Researcher: The target is an archaeal AsnC/Lrp ligand binding domain-containing transcription regulator, possibly just one domain of it: MEEMGTIRGYTIREGGVGLTALIRIKVSPGAEIGTFAGEVTGWEGVEILYEVSGEADLIALVHVDDTMALRALLDRMWMAAPTEIASTTTELVLEQY

The starting design is a 78-residue minibinder: SRASLRRYFREMLETGIRTVERLARKTGESPETVKAALAEMARSPGPMAAIVFEVMLENPGASAAELVDFAVDRYLAQ

Backbone model:
């Protein structure tokens, strides 16, 4: 199992301290996201991808080692769906209760 | 670490190759044209992604391992 706790936006996981984030994704009007969802859910570090209602269309819950890994994951997400993703907003999880 | 960067760029390269192939097939454009378009589009939202497509364009015929090393070297030189 993973999770031990959260300290200032870092979580303690098997293999060391890491980050947990929610990546909110807006999809371009009319875009098809099935390919993106199928690819992303298979990636290491992506726990789950939600389709939601509201301002964002998708939310990914992710666990990465550090800010460089987070940057790389965001770029990879864009690369998987460069014409379908309109924007992303990332929220670091500071604490879970 | 360099090992972590190699892993990130390898994953991005694999994803990027599939996207280039898909878009080239969908649009009828050459892979080179698609790579160039993606490199331009990535400039702002995807600085590591931009490096991936740039090294692909600059090094036709390079192996995946070579492209990963080129991308890591470019990233670290910035």
């Amino acid at each position: 199992m993973e999770e031990m706790g959260t300290i200032r936006g870092y979580t303690i996981r098997e293999g060391g301290v890491g980050l947990t984030a929610l990546i909110r994704i807006k999809v371009s009007p009319g875009a098809e996201i099935g390919t993106f969802a199928g690819e992303v859910t298979g990636w290491e570090g992506v726990e789950i991808l939600y389709e939601v209602s509201g301002e964002a269309d998708l939310i990914a819950l992710v666990h990465v080692d550090d800010t460089m890994a987070l940057r790389a994951l965001l770029d990879r997400m864009w690369m998987a769906a460069p014409t379908e993703i309109a924007s992303t907003t990332t929220e670091l999880v500071l604490e879970q209760y | 670490s360099r090992a972590s960067l190699r892993r990130y760029f390898r994953e991005m390269l694999e994803t990027g190759i599939r996207t280039v192939e898909r878009l080239a097939r969908k649009t009828g454009e050459s892979p080179e044209t698609v790579k160039a378009a993606l490199a331009e589009m990535a400039r702002s939202p995807g600085p590591m992604a931009a490096i991936v497509f740039e090294v692909m364009l600059e090094n036709p015929g390079a192996s995946a391992a070579e492209l990963v090393d080129f991308a890591v070297d470019r990233y670290l030189a910035q």

Where do they meet?

Modeller: On a mostly helical target surface running from Met68 to Pro82. The binder's first helix lies along target Met68, Ala72, Arg76 and Met79, its second meets Trp78 and Pro82, and its third covers Arg71, Asp75, Trp78 and Met79. Every structure and outcome here is computed by a prediction model, and no binding is measured.

Researcher: Should I prioritize T15E when choosing which binders to make?

Modeller: No, predicted binding falls sharply. Binder Thr15, in the first helix, hydrogen-bonds to target Arg76 and nestles against Met79 and Ala80. Glutamate forms a salt bridge with Arg76 and reaches target Trp43, but leaves Met79 and Ala80 and approaches the negative target Glu39. Binder Pro45 also loses its backbone hydrogen bond to target Arg71. Repulsion and poorer packing probably outweigh the salt bridge.

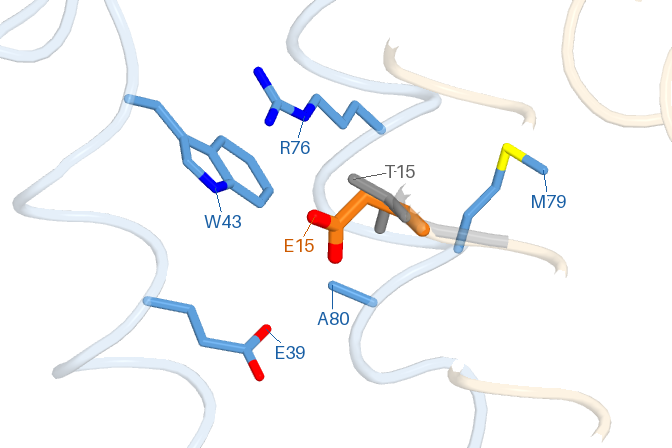
T15E near target Glu39, Trp43, Arg76, Met79 and Ala80, with the old side chain gray, the new one orange and target residues blue. Each close-up shows one of several predicted models, with close polar atoms joined by dashes; the discussion ignores those that don't recur across predictions.

Researcher: Is the T15W/M48N variant predicted to be the better binder?

Modeller: No, it is predicted to be far worse. Binder Trp15 reaches target Trp43 but gives up Met79 and the hydrogen bond to Arg76. In the third helix, binder Met48 covers target Arg71, Ala72 and Asp75, with a backbone hydrogen bond to Asp75, whereas asparagine only grazes that surface. Either mutation could be responsible, so we keep the starting design.

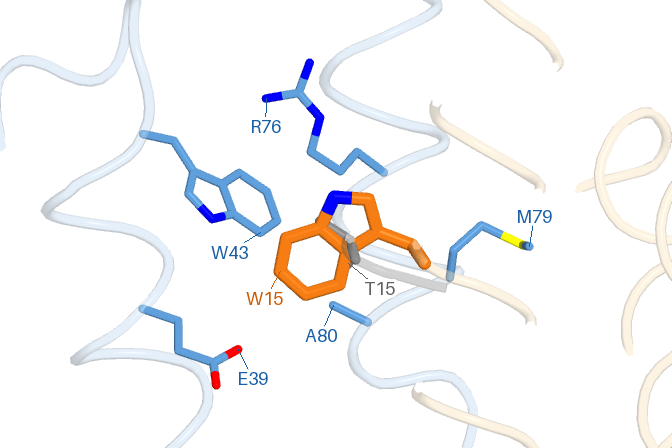
T15W with target Glu39, Trp43, Arg76, Met79 and Ala80.

Researcher: Does the F53L variant still hold onto the target as well as before?

Modeller: Yes, and the model says even better. Binder Phe53, in the third helix, touches only target Met79, while leucine reaches Trp78 too. Binder Leu38 also gains Trp78, although binder Met12 and Ala49 lose Met79. The smaller, more flexible side chain may let the helices settle around the tryptophan. This becomes the working design.

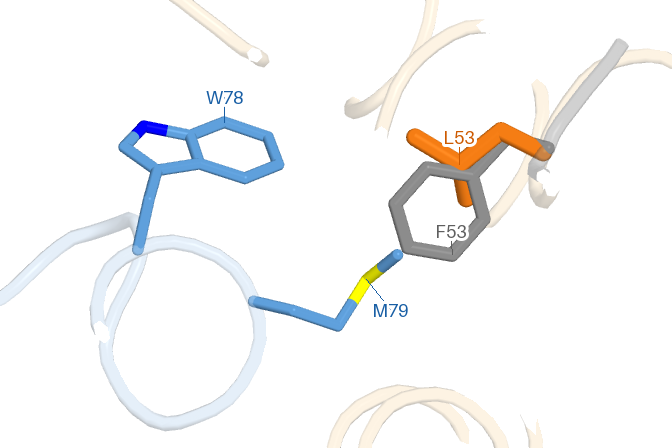
F53L with target Trp78 and Met79.

Researcher: Should I prioritize M12I/P45V?

Modeller: Yes, predicted binding rises. In the first helix, binder Ile12 keeps methionine's contacts with target Ala72 and Arg76 but drops Asp75. In the second, binder Val45 rests against target Trp78, as proline does. The contacts don't explain the gain, and neither mutation can be credited alone. Both join F53L in the working design.

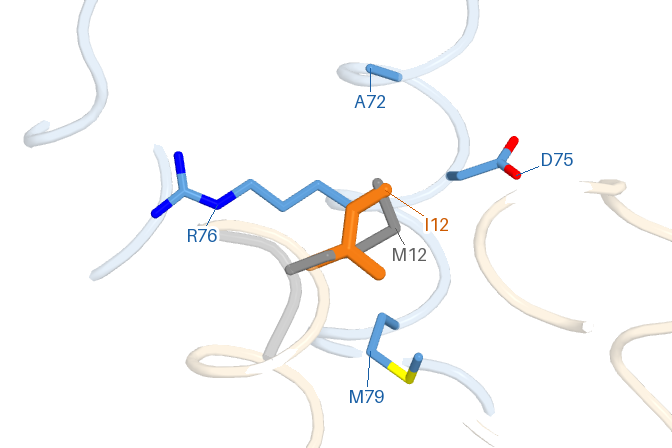
M12I with target Ala72, Asp75, Arg76 and Met79.

Researcher: Is L5H/Y8N predicted to be the better binder?

Modeller: No, it is predicted to be comparable, so the working design stands. Near the start of the first helix, binder His5 takes over leucine's contact with target Met68. Binder Tyr8 spans target Met68, Ala69 and Ala72, while asparagine keeps only Ala72. This end of the interface seems to tolerate polar side chains and less coverage.

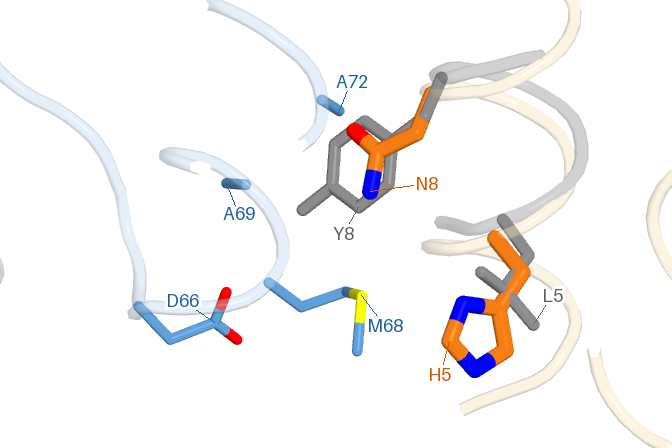
L5H/Y8N with target Asp66, Met68, Ala69 and Ala72.

Researcher: Does L5N/V52I hold on as well?

Modeller: Yes, just as well in the prediction, though it isn't carried forward. Binder Asn5 only brushes target Met68, and in the third helix Ile52 makes less contact with target Met79 than valine does. Apparently neither hydrophobic contact needs to be close.

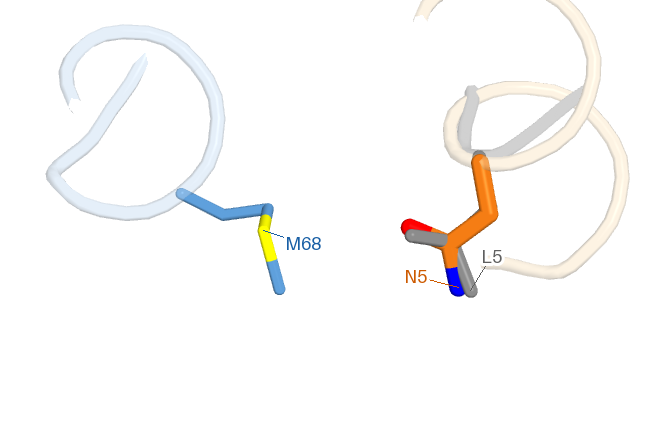
L5N with target Met68.

Researcher: Should I prioritize E11D?

Modeller: There's no particular reason to, as predicted binding is unchanged. Binder Glu11, in the first helix, lies against target Arg76 and forms a salt bridge with it. Aspartate is one carbon shorter but has the same charge and does both jobs. We keep glutamate.

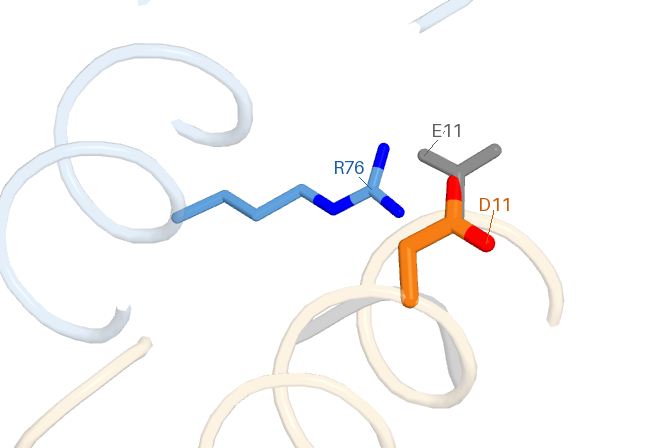
E11D with target Arg76.

Researcher: Is G46A predicted to be the better binder?

Modeller: No, it comes out comparable. Binder Gly46, in the loop before the third helix, just skims target Arg71 and Asp75. Alanine's methyl group meets target Asp75 and Trp78, but binder Ala49 loses its packing against Asp75 and binder Leu53 loses Trp78. That looks like an even exchange, and glycine stays.

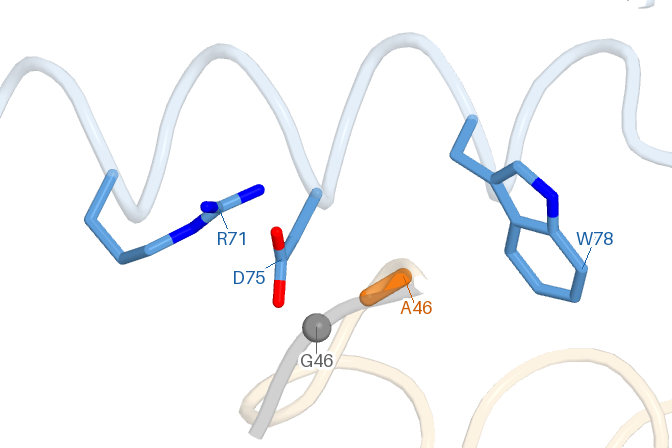
G46A with target Arg71, Asp75 and Trp78.

Researcher: Does L23W/P47Y still hold onto the target as well?

Modeller: No, it is predicted to hold on far less well, and we drop it. In the working design, binder Leu23 in the first helix lightly touches target Pro82 and Thr83, and binder Pro47 starts the third helix against target Arg71. The variant can't be placed reliably on the target, so its contacts are unknown. Either large ring might obstruct docking, but that is conjecture.

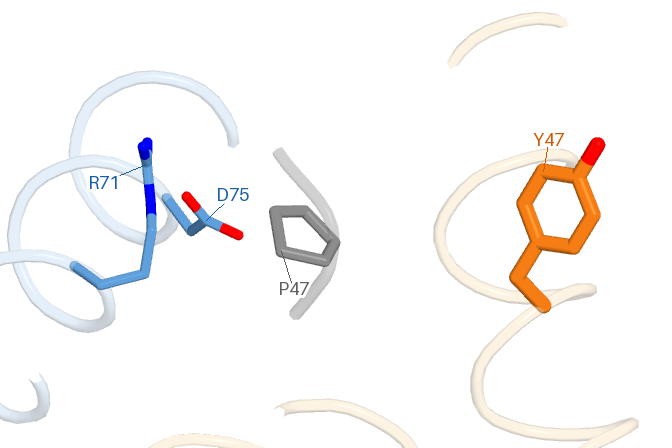
P47Y with target Arg71 and Asp75, the variant being overlaid on the working design's pose.

Researcher: Should I prioritize L23A/M41L?

Modeller: Not especially, since predicted binding is unchanged. Binder Ala23 has no consistent contact with the target, and Leu41 in the second helix meets target Trp78 as methionine does. Binder Arg22 switches its salt bridge from target Glu84 to Glu39. Leucine's light touch at position 23 seems dispensable, but neither mutation is adopted.

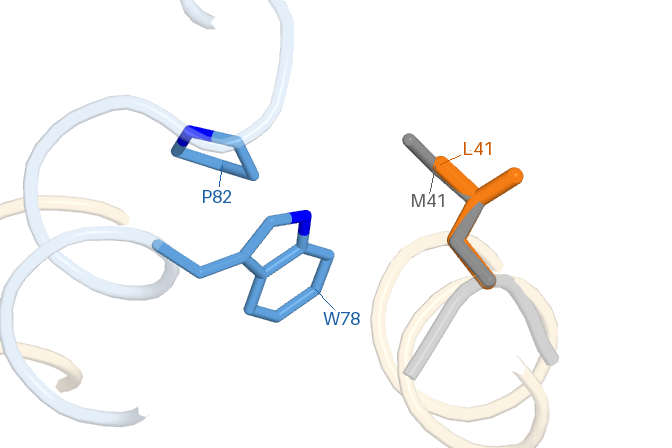
M41L with target Trp78 and Pro82.

Researcher: Is E11A/A42M predicted to be the better binder?

Modeller: No, the prediction is comparable, and the working design stands. Binder Ala11 loses the salt bridge to target Arg76 but still touches it and makes a backbone hydrogen bond. In the second helix, binder Met42 extends alanine's contact with target Trp78 to Pro82, while binder Leu38, Met41 and Ala49 lose Trp78. The salt bridge appears optional, unless the methionine compensates for it.

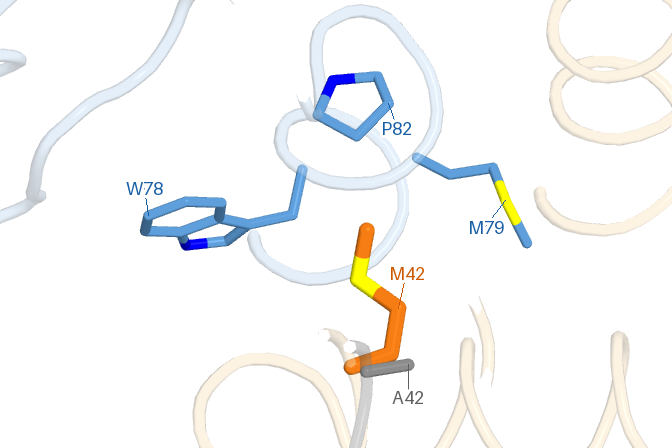
A42M with target Trp78, Met79 and Pro82.

Researcher: Does T15A/M41R hold on as well?

Modeller: Yes, the model has it holding equally well. Binder Ala15 loses target Arg76, hydrogen bond included, but stays against Met79 and Ala80. Binder Arg41 keeps the contact with target Trp78 and adds a hydrogen bond to the backbone of Pro82. That bond could mask a loss, or a small side chain may be enough at position 15. Neither mutation is kept.

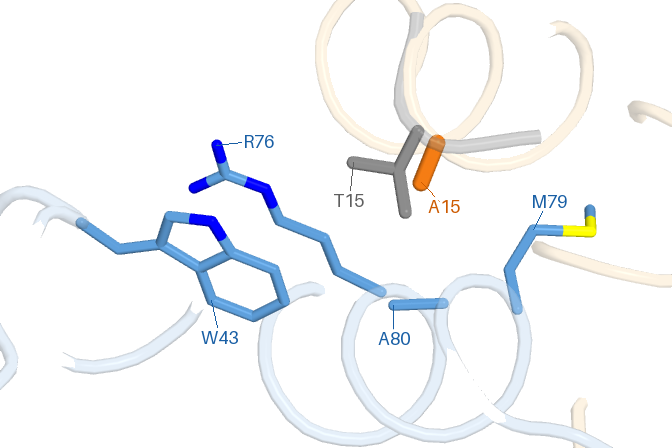
T15A with target Trp43, Arg76, Met79 and Ala80.

Researcher: Should I prioritize L23M?

Modeller: Nothing argues for it, because predicted binding stays level. Binder Met23 grazes target Pro82 and Thr83 just as leucine does, which fits a position on the rim. Binder Arg22 loses its salt bridge to target Glu84 at no evident cost. Leucine stays.

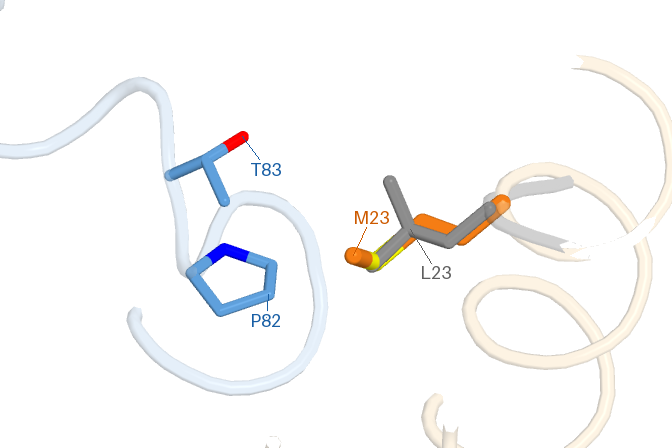
L23M with target Pro82 and Thr83.

Researcher: Is G16S predicted to be the better binder?

Modeller: No, the two are predicted to be similar. Serine turns the faint contact between binder Gly16, in the first helix, and target Met79 into a closer one. Meanwhile binder Val52 loses target Met79 and binder Leu53 loses Trp78, so the changes may cancel. We keep glycine.

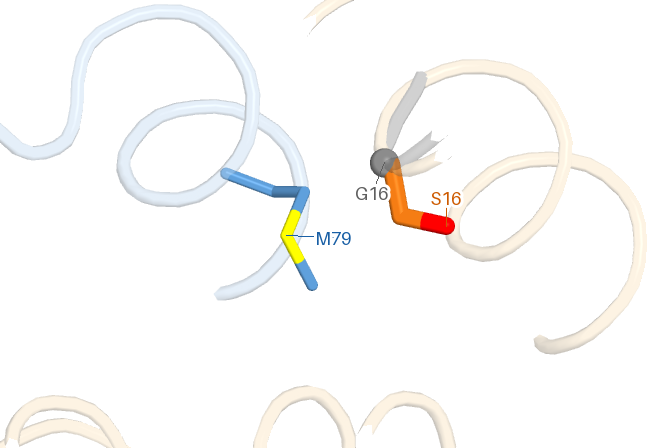
G16S with target Met79.

Researcher: Does A49S hold on as well?

Modeller: Yes, equally well by prediction. Binder Ala49, in the third helix, sits against target Asp75 and Trp78, with its backbone hydrogen-bonded to Asp75. Serine keeps that bond and adds hydrogen bonding to the aspartate's side chain and backbone, while binder Ile12 loses target Ala72 and binder Leu53 loses Trp78. The new bonds may only repay the cost of taking a hydroxyl out of water. Alanine stays.

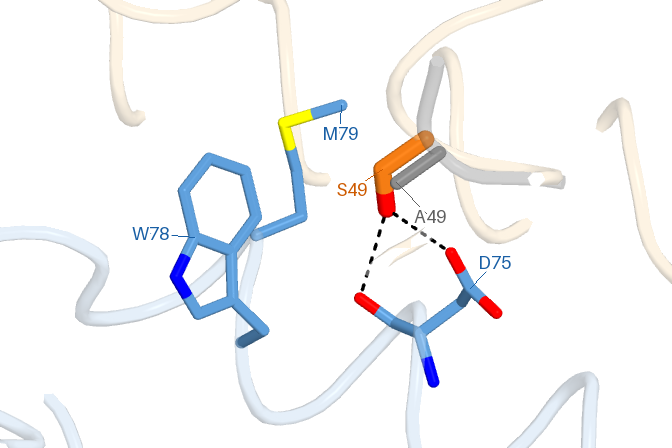
A49S with target Asp75, Trp78 and Met79.

Researcher: Should I prioritize L5V?

Modeller: No particular reason, as expected binding is unchanged. Binder Val5 reaches target Met68 as leucine does. With histidine and asparagine also tolerated in the paired variants, this position seems undemanding. It remains leucine.

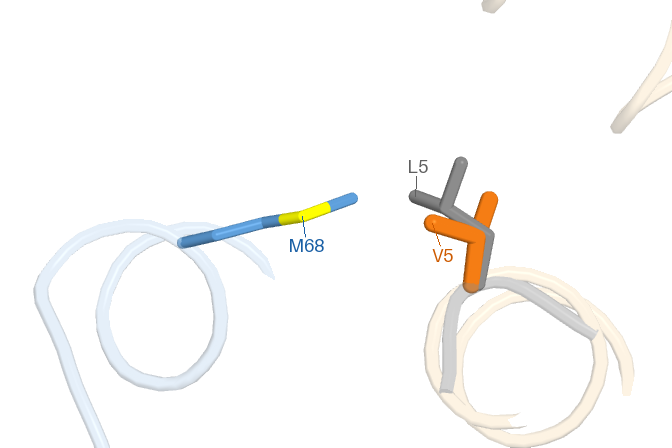
L5V with target Met68.

Researcher: Is V45Y/P47N predicted to be the better binder?

Modeller: No, it is predicted to be on a par, and isn't adopted. Binder Tyr45 keeps valine's contact with target Trp78, and hydrogen-bonds to the backbone of target Ala86. Binder Asn47 gives up proline's contact with target Arg71 and only skims Asp75, and binder Met48 loses Arg71 too. Gains and losses may balance, but proline is evidently not essential in this pairing.

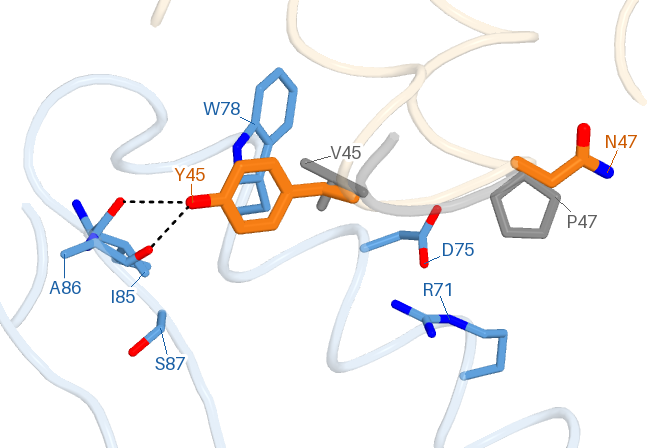
V45Y/P47N with target Arg71, Asp75, Trp78, Ile85, Ala86 and Ser87.

Researcher: Does E11P/V45M hold on as well?

Modeller: Yes, the predicted hold is much the same. Binder Pro11 trades the salt bridge with target Arg76 for a backbone hydrogen bond, and proline's tendency to disrupt helices brings no visible penalty. Binder Met45 reaches target Pro82 as well as Trp78, while binder Leu38 and Met41 lose Trp78. Coverage seems to be redistributed, and the working design stands.

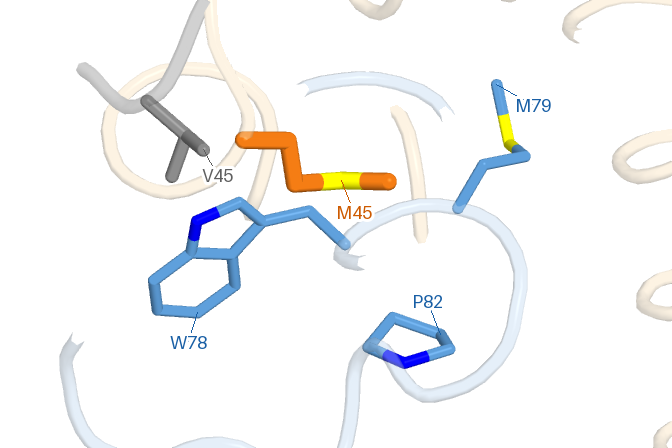
V45M with target Trp78, Met79 and Pro82.

Researcher: Should I prioritize T15V/M48Y?

Modeller: There's no special reason to, with predicted binding unchanged. Binder Val15 resembles threonine in shape but lacks the hydroxyl, and it loses target Arg76 while keeping Met79 and Ala80. Binder Tyr48 reproduces methionine's contacts with target Arg71, Ala72 and Asp75, including the backbone hydrogen bond. This suggests that a compact shape matters at position 15 and surface coverage at 48. Neither mutation is carried forward.

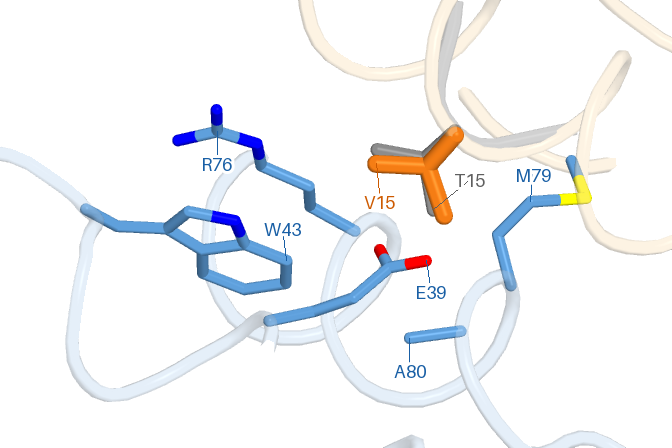
T15V with target Glu39, Trp43, Arg76, Met79 and Ala80.

Researcher: Which design comes out best overall?

Modeller: The one carrying M12I/P45V/F53L, which is predicted to bind far better than the starting design and has a confidently modelled interface: SRASLRRYFREILETGIRTVERLARKTGESPETVKAALAEMARSVGPMAAIVLEVMLENPGASAAELVDFAVDRYLAQ

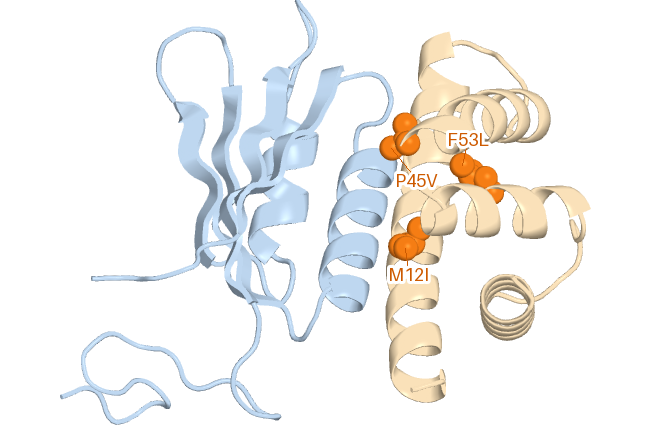
The final complex, with the target pale blue, the binder pale orange and the side chains that differ from the start as orange spheres.

Researcher: What does this target want from a binder?

Modeller: The predictions favor hydrophobic side chains around target Trp78 and Met79, supplied by binder Leu38, Met41, Ala42, Val45, Ala49, Val52 and Leu53. Leucine beats phenylalanine at 53, the only gain traced to a single mutation. Ile12, against target Ala72 and Arg76, is favored together with Val45.

At binder position 15 they favor a small, uncharged residue touching target Met79 and Ala80, whether threonine or, in paired variants, alanine or valine. Position 48 appears to suit a large side chain, methionine or tyrosine, covering target Arg71, Ala72 and Asp75. The backbones of binder residues 48 and 49 hydrogen-bond to target Asp75, and binder Thr19 and Arg22 bond to the backbone of target Met79 and Ala80.

Binder positions 5, 8, 11, 41 and 45 accept varied chemistry, and extra hydrogen bonds bring no predicted gain in the variants that make them. The predictions argue against glutamate at binder position 15, near target Glu39, and against T15W/M48N and L23W/P47Y, although within each pair the harmful mutation is unresolved.